# Tuning an antibody against a HicB-like antitoxin

The target is a bacterial HicB-like protein, from the antitoxin side of a toxin-antitoxin system. Its binding site spans one face of a helix and the neighbouring strands and loops.

Target sequence: MSYRIRLLETEEGWSVSCLDLPGCHSQGANRDEALANIREAIALWLEVEAEEGGVRSVETMELAI

Starting antibody Fv: VH: QVQLVQSGAEVKKPGSSVKVSCKASGGSSRIGSISWVRQAPGQGLEWMGWILTAIDETNYAQKFQGRVIITADESSNTAYMELNSLKSEDTAVYYCAKLEIIGPTEIFGAPIITLSIWGQGTMVTVSS VL: DIVLTQTPLSLPVSLGDQASISCRSSQSVTDFSGNSSVHWYLQKPGQSPKLLIYKVSNRFSGVPDRFSGSGSGTDFTLKISRVEAEDLGVYFCSQRDPSGLTTFGAGTKLELK

Backbone model:
Amino acid sequence: MSYRIRLLETEEGWSVSCLDLPGCHSQGANRDEALANIREAIALWLEVEAEEGGVRSVETMELAI
Amino acid sequence: QVQLVQSGAEVKKPGSSVKVSCKASGGSSRIGSISWVRQAPGQGLEWMGWILTAIDETNYAQKFQGRVIITADESSNTAYMELNSLKSEDTAVYYCAKLEIIGPTEIFGAPIITLSIWGQGTMVTVSS
Amino acid sequence: DIVLTQTPLSLPVSLGDQASISCRSSQSVTDFSGNSSVHWYLQKPGQSPKLLIYKVSNRFSGVPDRFSGSGSGTDFTLKISRVEAEDLGVYFCSQRDPSGLTTFGAGTKLELK
Repeated sequence: MSYRIRLLETEEGWSVSCLDLPGCHSQGANRDEALANIREAIALWLEVEAEEGGVRSVETMELAI
Repeated sequence: QVQLVQSGAEVKKPGSSVKVSCKASGGSSRIGSISWVRQAPGQGLEWMGWILTAIDETNYAQKFQGRVIITADESSNTAYMELNSLKSEDTAVYYCAKLEIIGPTEIFGAPIITLSIWGQGTMVTVSS
Repeated sequence: DIVLTQTPLSLPVSLGDQASISCRSSQSVTDFSGNSSVHWYLQKPGQSPKLLIYKVSNRFSGVPDRFSGSGSGTDFTLKISRVEAEDLGVYFCSQRDPSGLTTFGAGTKLELK
């Protein structure tokens, strides 16, 4: 099973988000640490997923402004 | 609400091994990810390691690297901690605790990961 | 490794007193958003530890509002506004570093004078 992530290098370090799991983010002092930390966050997030039922559908769209 | 029930107390000789079990019951009854923490008599808490059950990954404190093996069996909803080459200083109460992420994380934040639910503890006594 | 130093190690009180426990980290434990993964646990006599406060100041479910947490950077504090008999025991702060390592303070024993 694979998940899409987005890494952002900043002056503070590395921020990482799981694009497939809304609200699942992490960080690290370097790239490898951020990757390890997002793996942990994803694993733990999936354990909670069933308990937080109530999500019926997810829509992603572009909104013109 | 999930509860963690641990195996009973054990008396071991130096040089032997112990395997403590931690079974999830109640609530969802899934074991989930587990951290192991020990407490020597009259002393504080010492983190030993954790297992991320969904991806079968472990992380061990350096002190226990090479001596500790943490596993989980999802079919029985049970996690295990095995400590090898026991010494008298390994006499302690061994706790399992649920490693849990609490709520969503802010963008640019770190996730909140805590030890939310603890087992009752297992006394392991190592004596000659 | 990040070291957590708790003070005091023993805190004798009378019931009804305000109590204050300090936890200081050897280096900053603050994330990019200004939040810290510092938690507090209470171990009552003869019991396993229980989560009390998470992320510095958030009370866990069922924890009375006489417990409060504060702090940032390297300095964190747990306060009990009015100590009750059920509050006696050992308080541990903990932190989780970016590598997933958890460390605990040595503990603060809250006990009757």

H: marks heavy-chain residues, L: marks light-chain residues, and target residues have no prefix. Numbering is sequential along each chain. Every structure and outcome here comes from computer prediction, not from an assay. Each mutant is built on and compared with the incumbent, the best design so far.

## H:Ile34Val

H:Ile34, in CDR-H1, has no consistent target contact. What happens when it loses a carbon?

Result: The swap is predicted to be neutral and is not kept. Valine makes no steady contact either, although L:Phe32 loses its packing against Trp14.

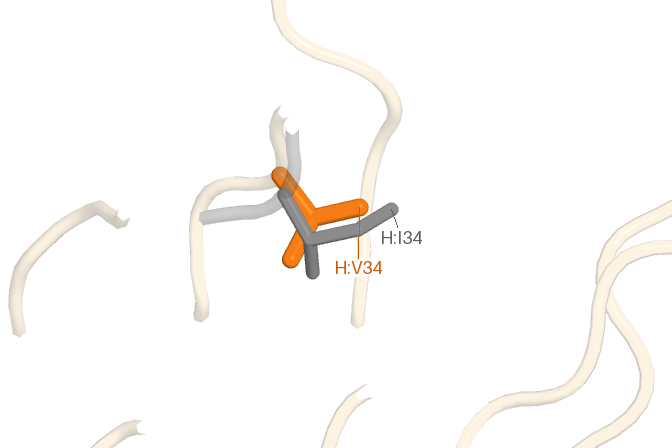
H:Ile34Val, with no target residue close enough to draw; close-ups show old side chains in gray, new ones in orange and target residues in blue. These views use one predicted model apiece and draw its polar contacts as dashes; the text counts only contacts that most of the models share.

## H:Pro111Leu

H:Pro111, in CDR-H3, rests against Ser26. How does a more flexible hydrophobic residue fare?

Result: Predicted binding is weaker, so the starting design stays. The mutant cannot be placed reliably on the target. Proline's ring may help shape this loop.

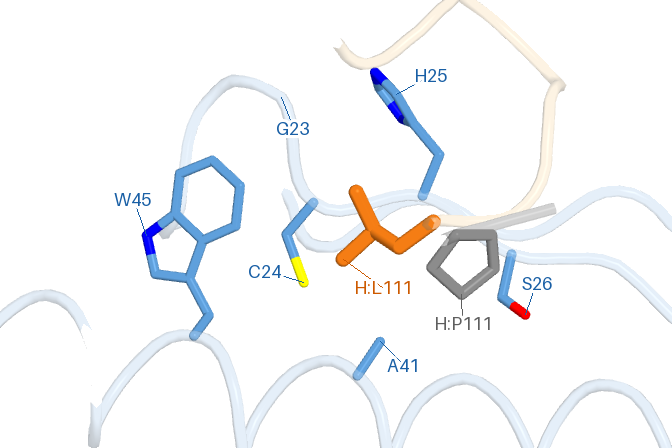
H:Pro111Leu with target residues including His25, Ser26, Ala41 and Trp45.

## H:Pro104Arg/H:Pro111Leu

H:Pro104 lies against Gly23, and H:Pro111 against Ser26. What if both CDR-H3 prolines are replaced together?

Result: This mutant is predicted to bind better and becomes the incumbent. H:Arg104 hydrogen-bonds to the Gly23 backbone, while H:Leu111 pairs its backbone with that of His25 and packs against Ala41.

The antibody shifts, bringing H:Arg30 against Ala50 and Glu51 and ending a like-charge approach between H:Glu100 and Glu51. Leucine has a backbone NH that proline lacks, which suits pairing with a strand. Since it is deleterious alone, any benefit seems to depend on the other swap, which is never tested separately.

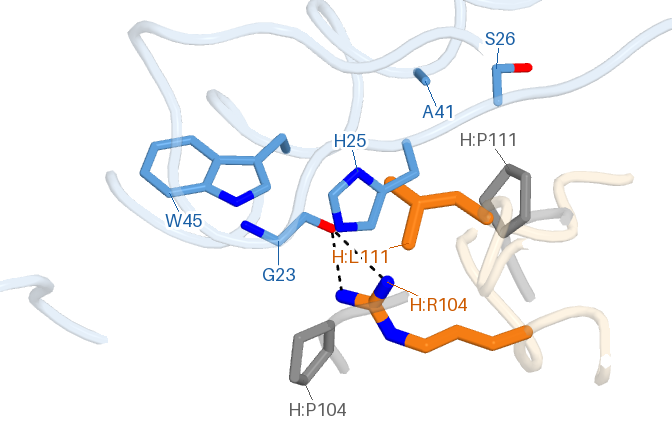
H:Pro104Arg/H:Pro111Leu with Gly23, His25, Ser26, Ala41 and Trp45.

## H:Ser33Pro/H:Leu52Pro/L:Asn35Thr

H:Ser33 hydrogen-bonds to Glu47 through both backbone and side chain. H:Leu52 touches Ala43, and L:Asn35 has no regular partner. What do two prolines and a threonine do here?

Result: Predicted binding is far weaker, and the swaps are dropped. No dependable binding geometry emerges. Proline cannot donate serine's hydrogen bonds and may distort either loop, but no single swap can be blamed.

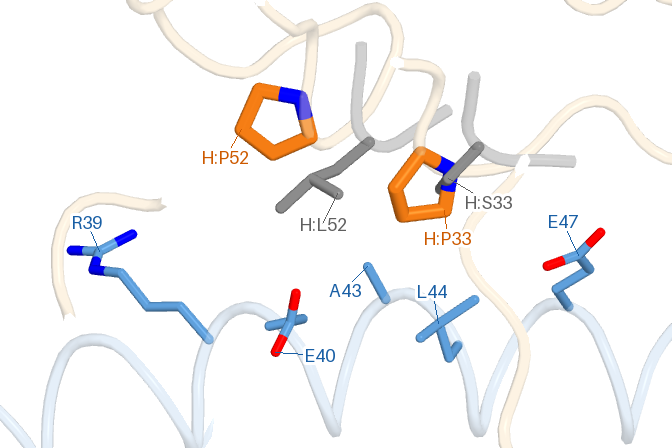
H:Ser33Pro and H:Leu52Pro with Arg39, Glu40, Ala43, Leu44 and Glu47.

## H:Thr53Pro/L:Arg96Lys/L:Gly100Arg

H:Thr53, in CDR-H2, grazes Glu47. In CDR-L3, L:Arg96 hydrogen-bonds to Asn37 and forms a salt bridge with Glu40, while L:Gly100 has no steady contact. How does a proline combined with an extra positive charge compare?

Result: The mutant is superior by the score, and all three swaps carry forward. H:Pro53 still only grazes Glu47, and L:Lys96 keeps the salt bridge but not the hydrogen bond. L:Arg100 lies against Ala36 and Asn37, hydrogen-bonds to Asn37 and also pairs with Glu40. That added reach plausibly helps, though the swaps are not separated.

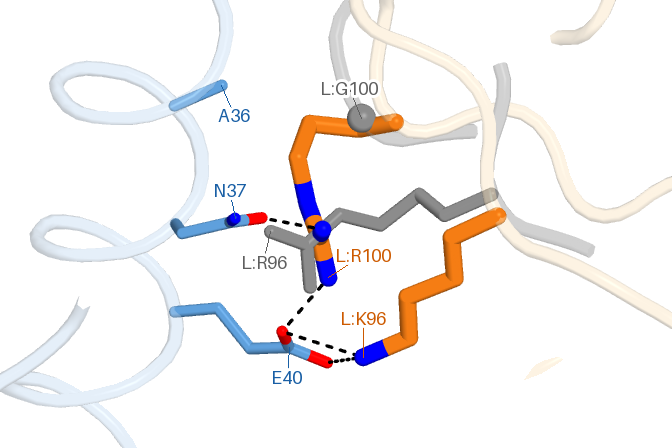
L:Arg96Lys and L:Gly100Arg with Ala36, Asn37 and Glu40.

## L:Ser33Thr

L:Ser33, in CDR-L1, brushes Glu12. What difference does an added methyl group make?

Result: The swap is predicted to be deleterious and is left behind. Threonine brushes Gln27 instead. Such faint contacts do not explain the loss.

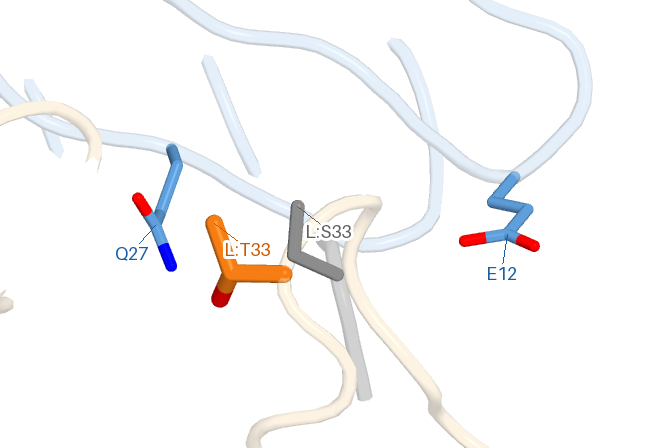
L:Ser33Thr with Glu12 and Gln27.

## L:Gly34Val

Next door, L:Gly34 has no lasting target contact. How does a branched side chain fare in its place?

Result: Predicted binding is far stronger, making this mutant the incumbent. Valine packs against Gln27 and Asn37, linking strand and helix. L:Phe32 gains a backbone hydrogen bond to Gln27 and contact with Gly28, and L:Asn35 gains a hydrogen bond to Asn37. Valine probably fills a gap and settles the surrounding loop, as even polar target residues offer carbon surfaces to pack against.

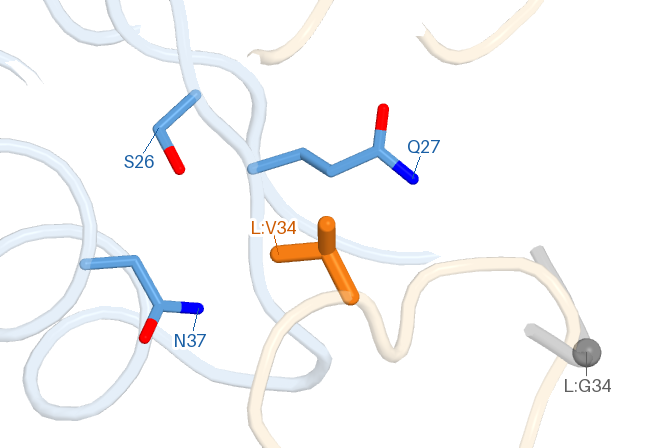
L:Gly34Val with Ser26, Gln27 and Asn37, the old binder overlaid on the new pose.

## H:Leu115Ile/L:Asp31Glu

H:Leu115, in CDR-H3, has no consistent contact, and L:Asp31 only skims Gln27. Do two conservative swaps matter?

Result: Predicted binding is about the same, and neither is kept. The new residues remain just as peripheral. Elsewhere, H:Lys98 pairs with Glu51 and H:Phe108 meets Gln27, without evident benefit.

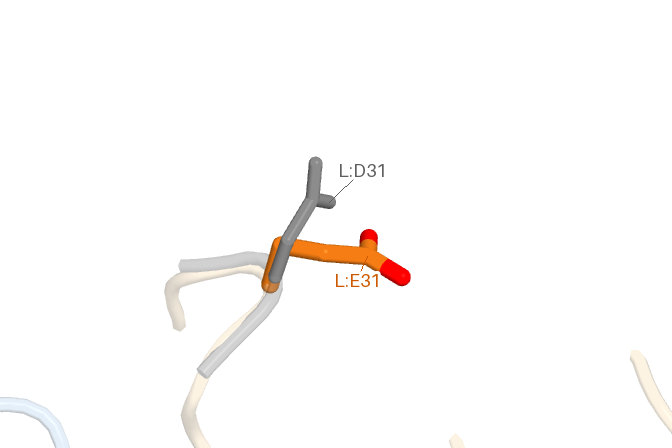
L:Asp31Glu, with no target residue near enough to show.

## L:Asn35Ser/L:Arg100Tyr

L:Asn35 now hydrogen-bonds to Asn37 and Glu40. L:Arg100 touches Ala36 and pairs with Glu40, but also sits near the positive Arg39. What follows from shortening one and removing the other's charge?

Result: The pair is predicted to be neutral, so the incumbent stands. Serine keeps the Glu40 bond, tyrosine only grazes Ala36 and Arg39, and H:Leu99 gains contact with Leu44. Relief from repulsion may offset the lost bonds, and the arginine's salt bridge appears dispensable in this combination.

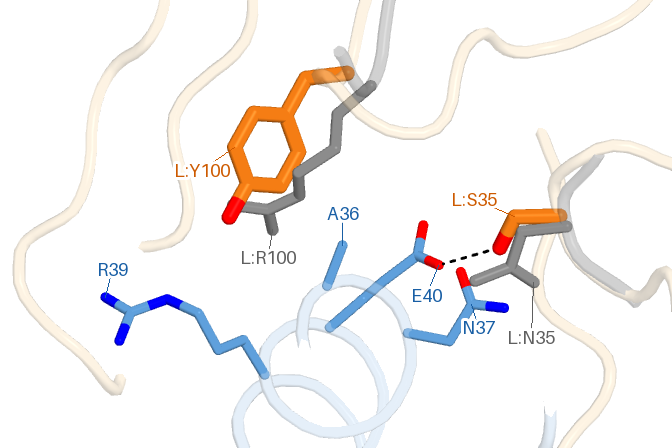
L:Asn35Ser/L:Arg100Tyr with Ala36, Asn37, Arg39 and Glu40.

## L:Asp31Glu

L:Asp31 lies at the fringe of Gln27. What does lengthening it do on its own?

Result: The mutant is level by the score and is set aside. Glutamate retains both the charge and the marginal contact, so the target probably sees little difference.

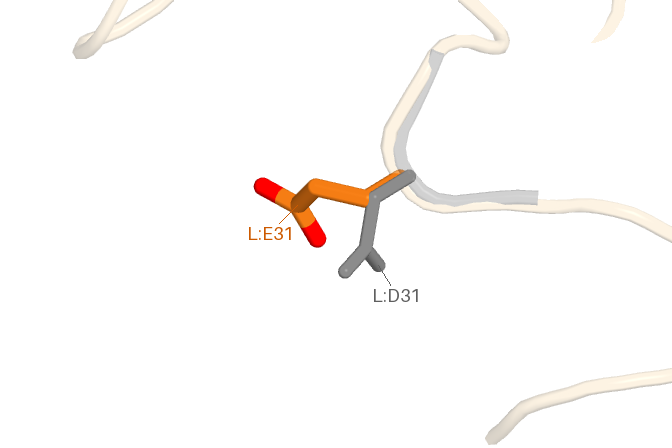
L:Asp31Glu alone, with no target residue in drawing range.

## L:Val56Ile

L:Val56, in CDR-L2, does not regularly meet the target. Does a slightly larger side chain change the picture?

Result: Predicted binding is essentially unchanged, and valine stays. Isoleucine finds no partner either. H:Arg30 loses a backbone hydrogen bond to Glu51, at no apparent cost.

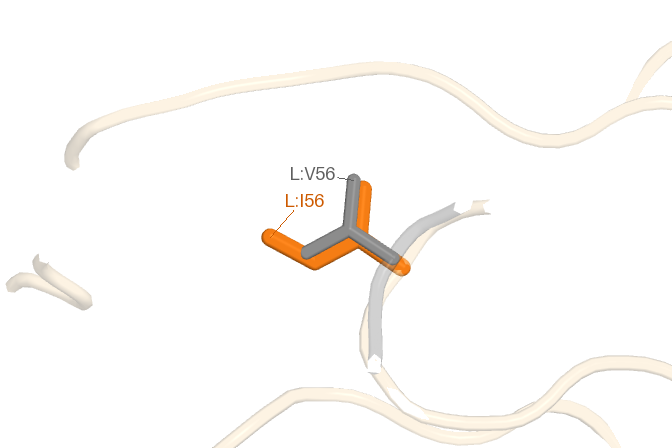
L:Val56Ile, with no target residue close enough to appear.

## H:Ser28Thr/L:Asp31Glu/L:Pro98Ser

H:Ser28 brushes Glu51, L:Asp31 brushes Gln27, and L:Pro98 has no steady contact in the incumbent. What do three swaps around the rim add up to?

Result: Together they are predicted to be neutral, and none carries forward. The first two keep their faint contacts, and L:Ser98 just reaches Ala36. H:Phe108 gains Gln27 while L:Phe32 loses Gly28, perhaps an even trade.

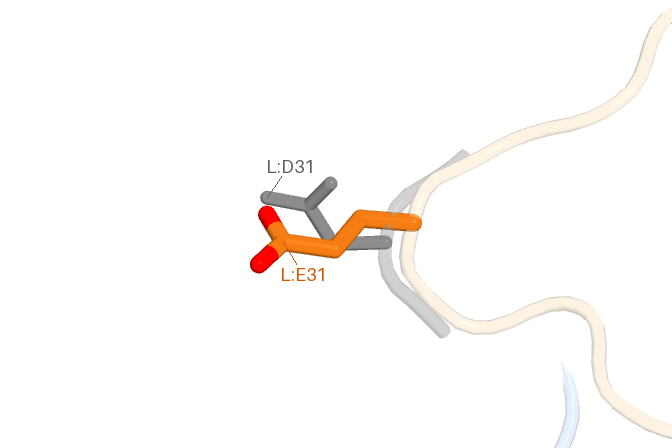
L:Asp31Glu from the triple mutant, with no target residue near enough to draw.

## H:Thr105Pro

H:Thr105, in CDR-H3, packs against Gln27 and hydrogen-bonds to it. How does proline fare here?

Result: The mutant is predicted to bind far worse and is discarded. Proline makes no steady contact, H:Phe108 leaves Ser15 and H:Leu111 leaves Ala41, despite a new H:Lys98 salt bridge with Glu51. The swap probably both removes a polar anchor and bends the loop out of its fit.

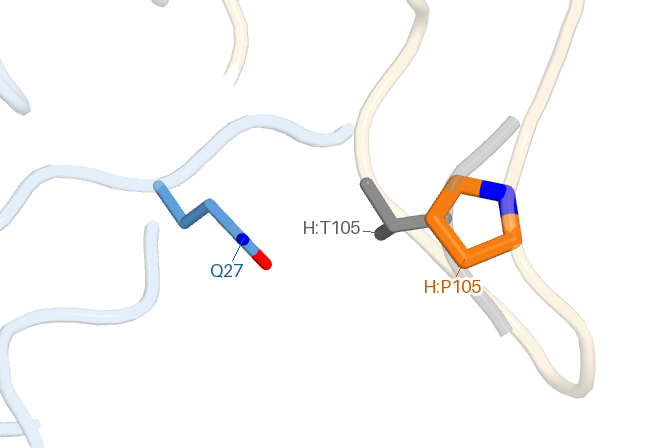
H:Thr105Pro with Gln27.

## H:Leu52Asp

H:Leu52, in CDR-H2, rests on Ala43 of the helix. What happens with an acid of similar shape?

Result: The mutant is inferior by the score, so leucine remains. Aspartate still touches Ala43, but H:Trp50 loses Glu40 and H:Ile55 loses Arg39. Other contacts form, including an H:Lys98 salt bridge with Glu47, without making up the difference. A negative charge likely suits this nonpolar spot poorly, especially between Glu40 and Glu47.

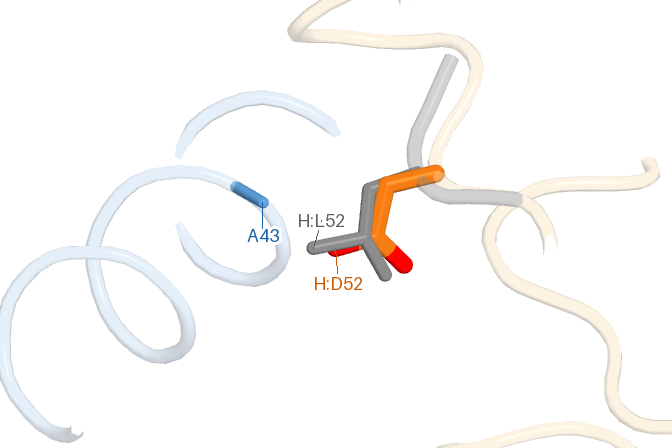
H:Leu52Asp with Ala43.

## L:Thr102Tyr

L:Thr102, in CDR-L3, has no regular target partner. What does a large aromatic ring do here?

Result: Predicted binding hardly moves, and the swap is not adopted. Tyrosine also lacks a steady contact, suggesting that this position lies outside the interface. L:Phe32 loses its backbone bond to Gln27.

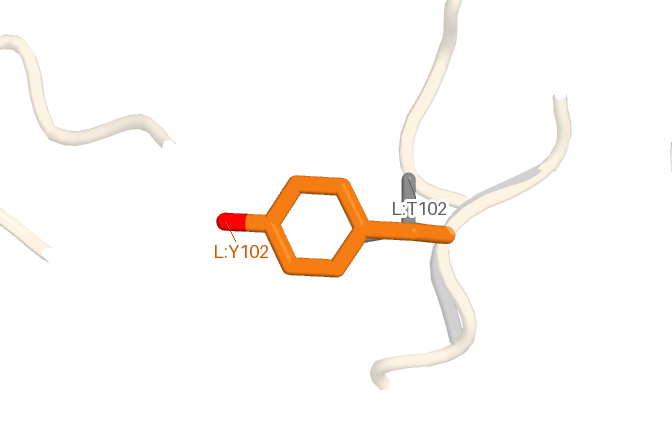
L:Thr102Tyr, with no target residue within drawing distance.

## L:Phe32Asp

L:Phe32 covers Glu12, Gly13, Trp14 and Gly28, and its backbone hydrogen-bonds to Gln27. What if a small acid replaces the ring?

Result: The swap is predicted to be neutral, leaving the incumbent in place. Aspartate keeps the backbone bond and touches Ala29. H:Phe108 picks up Glu12 and Gln27, perhaps compensating, while L:Asn35 loses its Asn37 bond. The ring seems less important than its broad contact suggests.

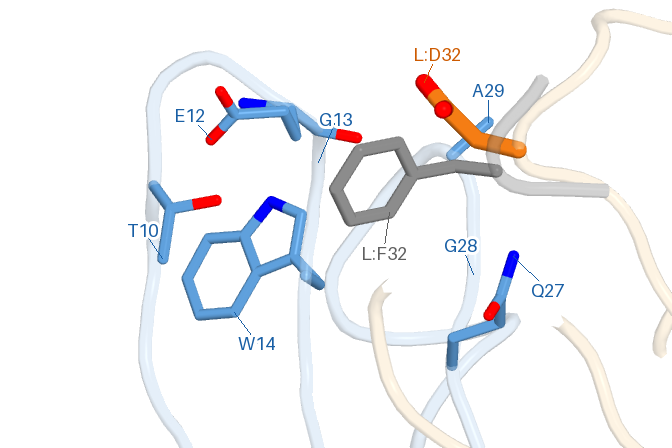
L:Phe32Asp with target residues including Glu12, Gly13, Trp14, Gln27, Gly28 and Ala29.

## The resulting design

The overall best carries H:Thr53Pro/H:Pro104Arg/H:Pro111Leu and L:Gly34Val/L:Arg96Lys/L:Gly100Arg. It is predicted to bind far better than the starting antibody, with a confidently modelled interface.

Final sequence: VH: QVQLVQSGAEVKKPGSSVKVSCKASGGSSRIGSISWVRQAPGQGLEWMGWILPAIDETNYAQKFQGRVIITADESSNTAYMELNSLKSEDTAVYYCAKLEIIGRTEIFGALIITLSIWGQGTMVTVSS VL: DIVLTQTPLSLPVSLGDQASISCRSSQSVTDFSVNSSVHWYLQKPGQSPKLLIYKVSNRFSGVPDRFSGSGSGTDFTLKISRVEAEDLGVYFCSQKDPSRLTTFGAGTKLELK

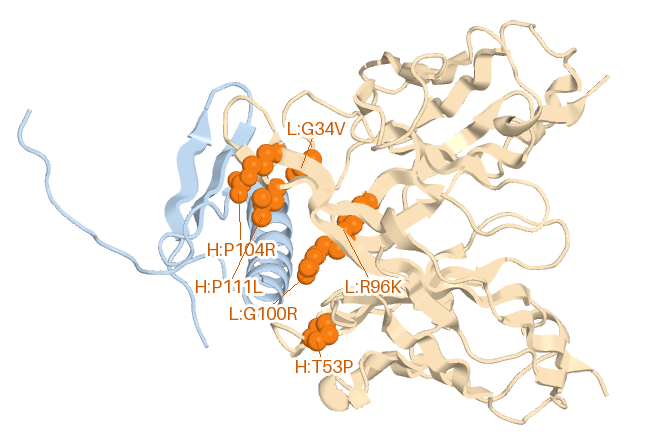
The whole final complex, with the target pale blue, the binder pale orange and side chains that differ from the start as orange spheres.

## What this target wants

The predictions favor a binder that holds strand and helix together. The clearest single gain is a compact hydrophobic side chain, L:Val34, against Gln27 and Asn37. In CDR-H3, they favor the hydrogen-bonding H:Thr105 at Gln27, and H:Leu111 pairing with the His25 backbone when accompanied by H:Arg104 at Gly23.

Along the helix, the favored design places hydrophobic H:Leu52, H:Ile55, H:Ile101 and H:Ile113 over Ala41, Ala43 and Leu44. Its charged residues meet complementary partners: L:Lys96 at Glu40, H:Glu57 at Arg39 and the hydroxyl of H:Ser33 at Glu47. Most of these contacts are not tested individually. L:Phe32 appears replaceable, as do L:Asn35 and L:Arg100 when changed together.

The predictions argue against proline at H:105, aspartate at H:52, threonine at L:33, leucine at H:111 on its own, and the combination placing prolines at H:33 and H:52. Swaps at positions that barely reach the target mostly change little, unless the new side chain finds a surface to pack against.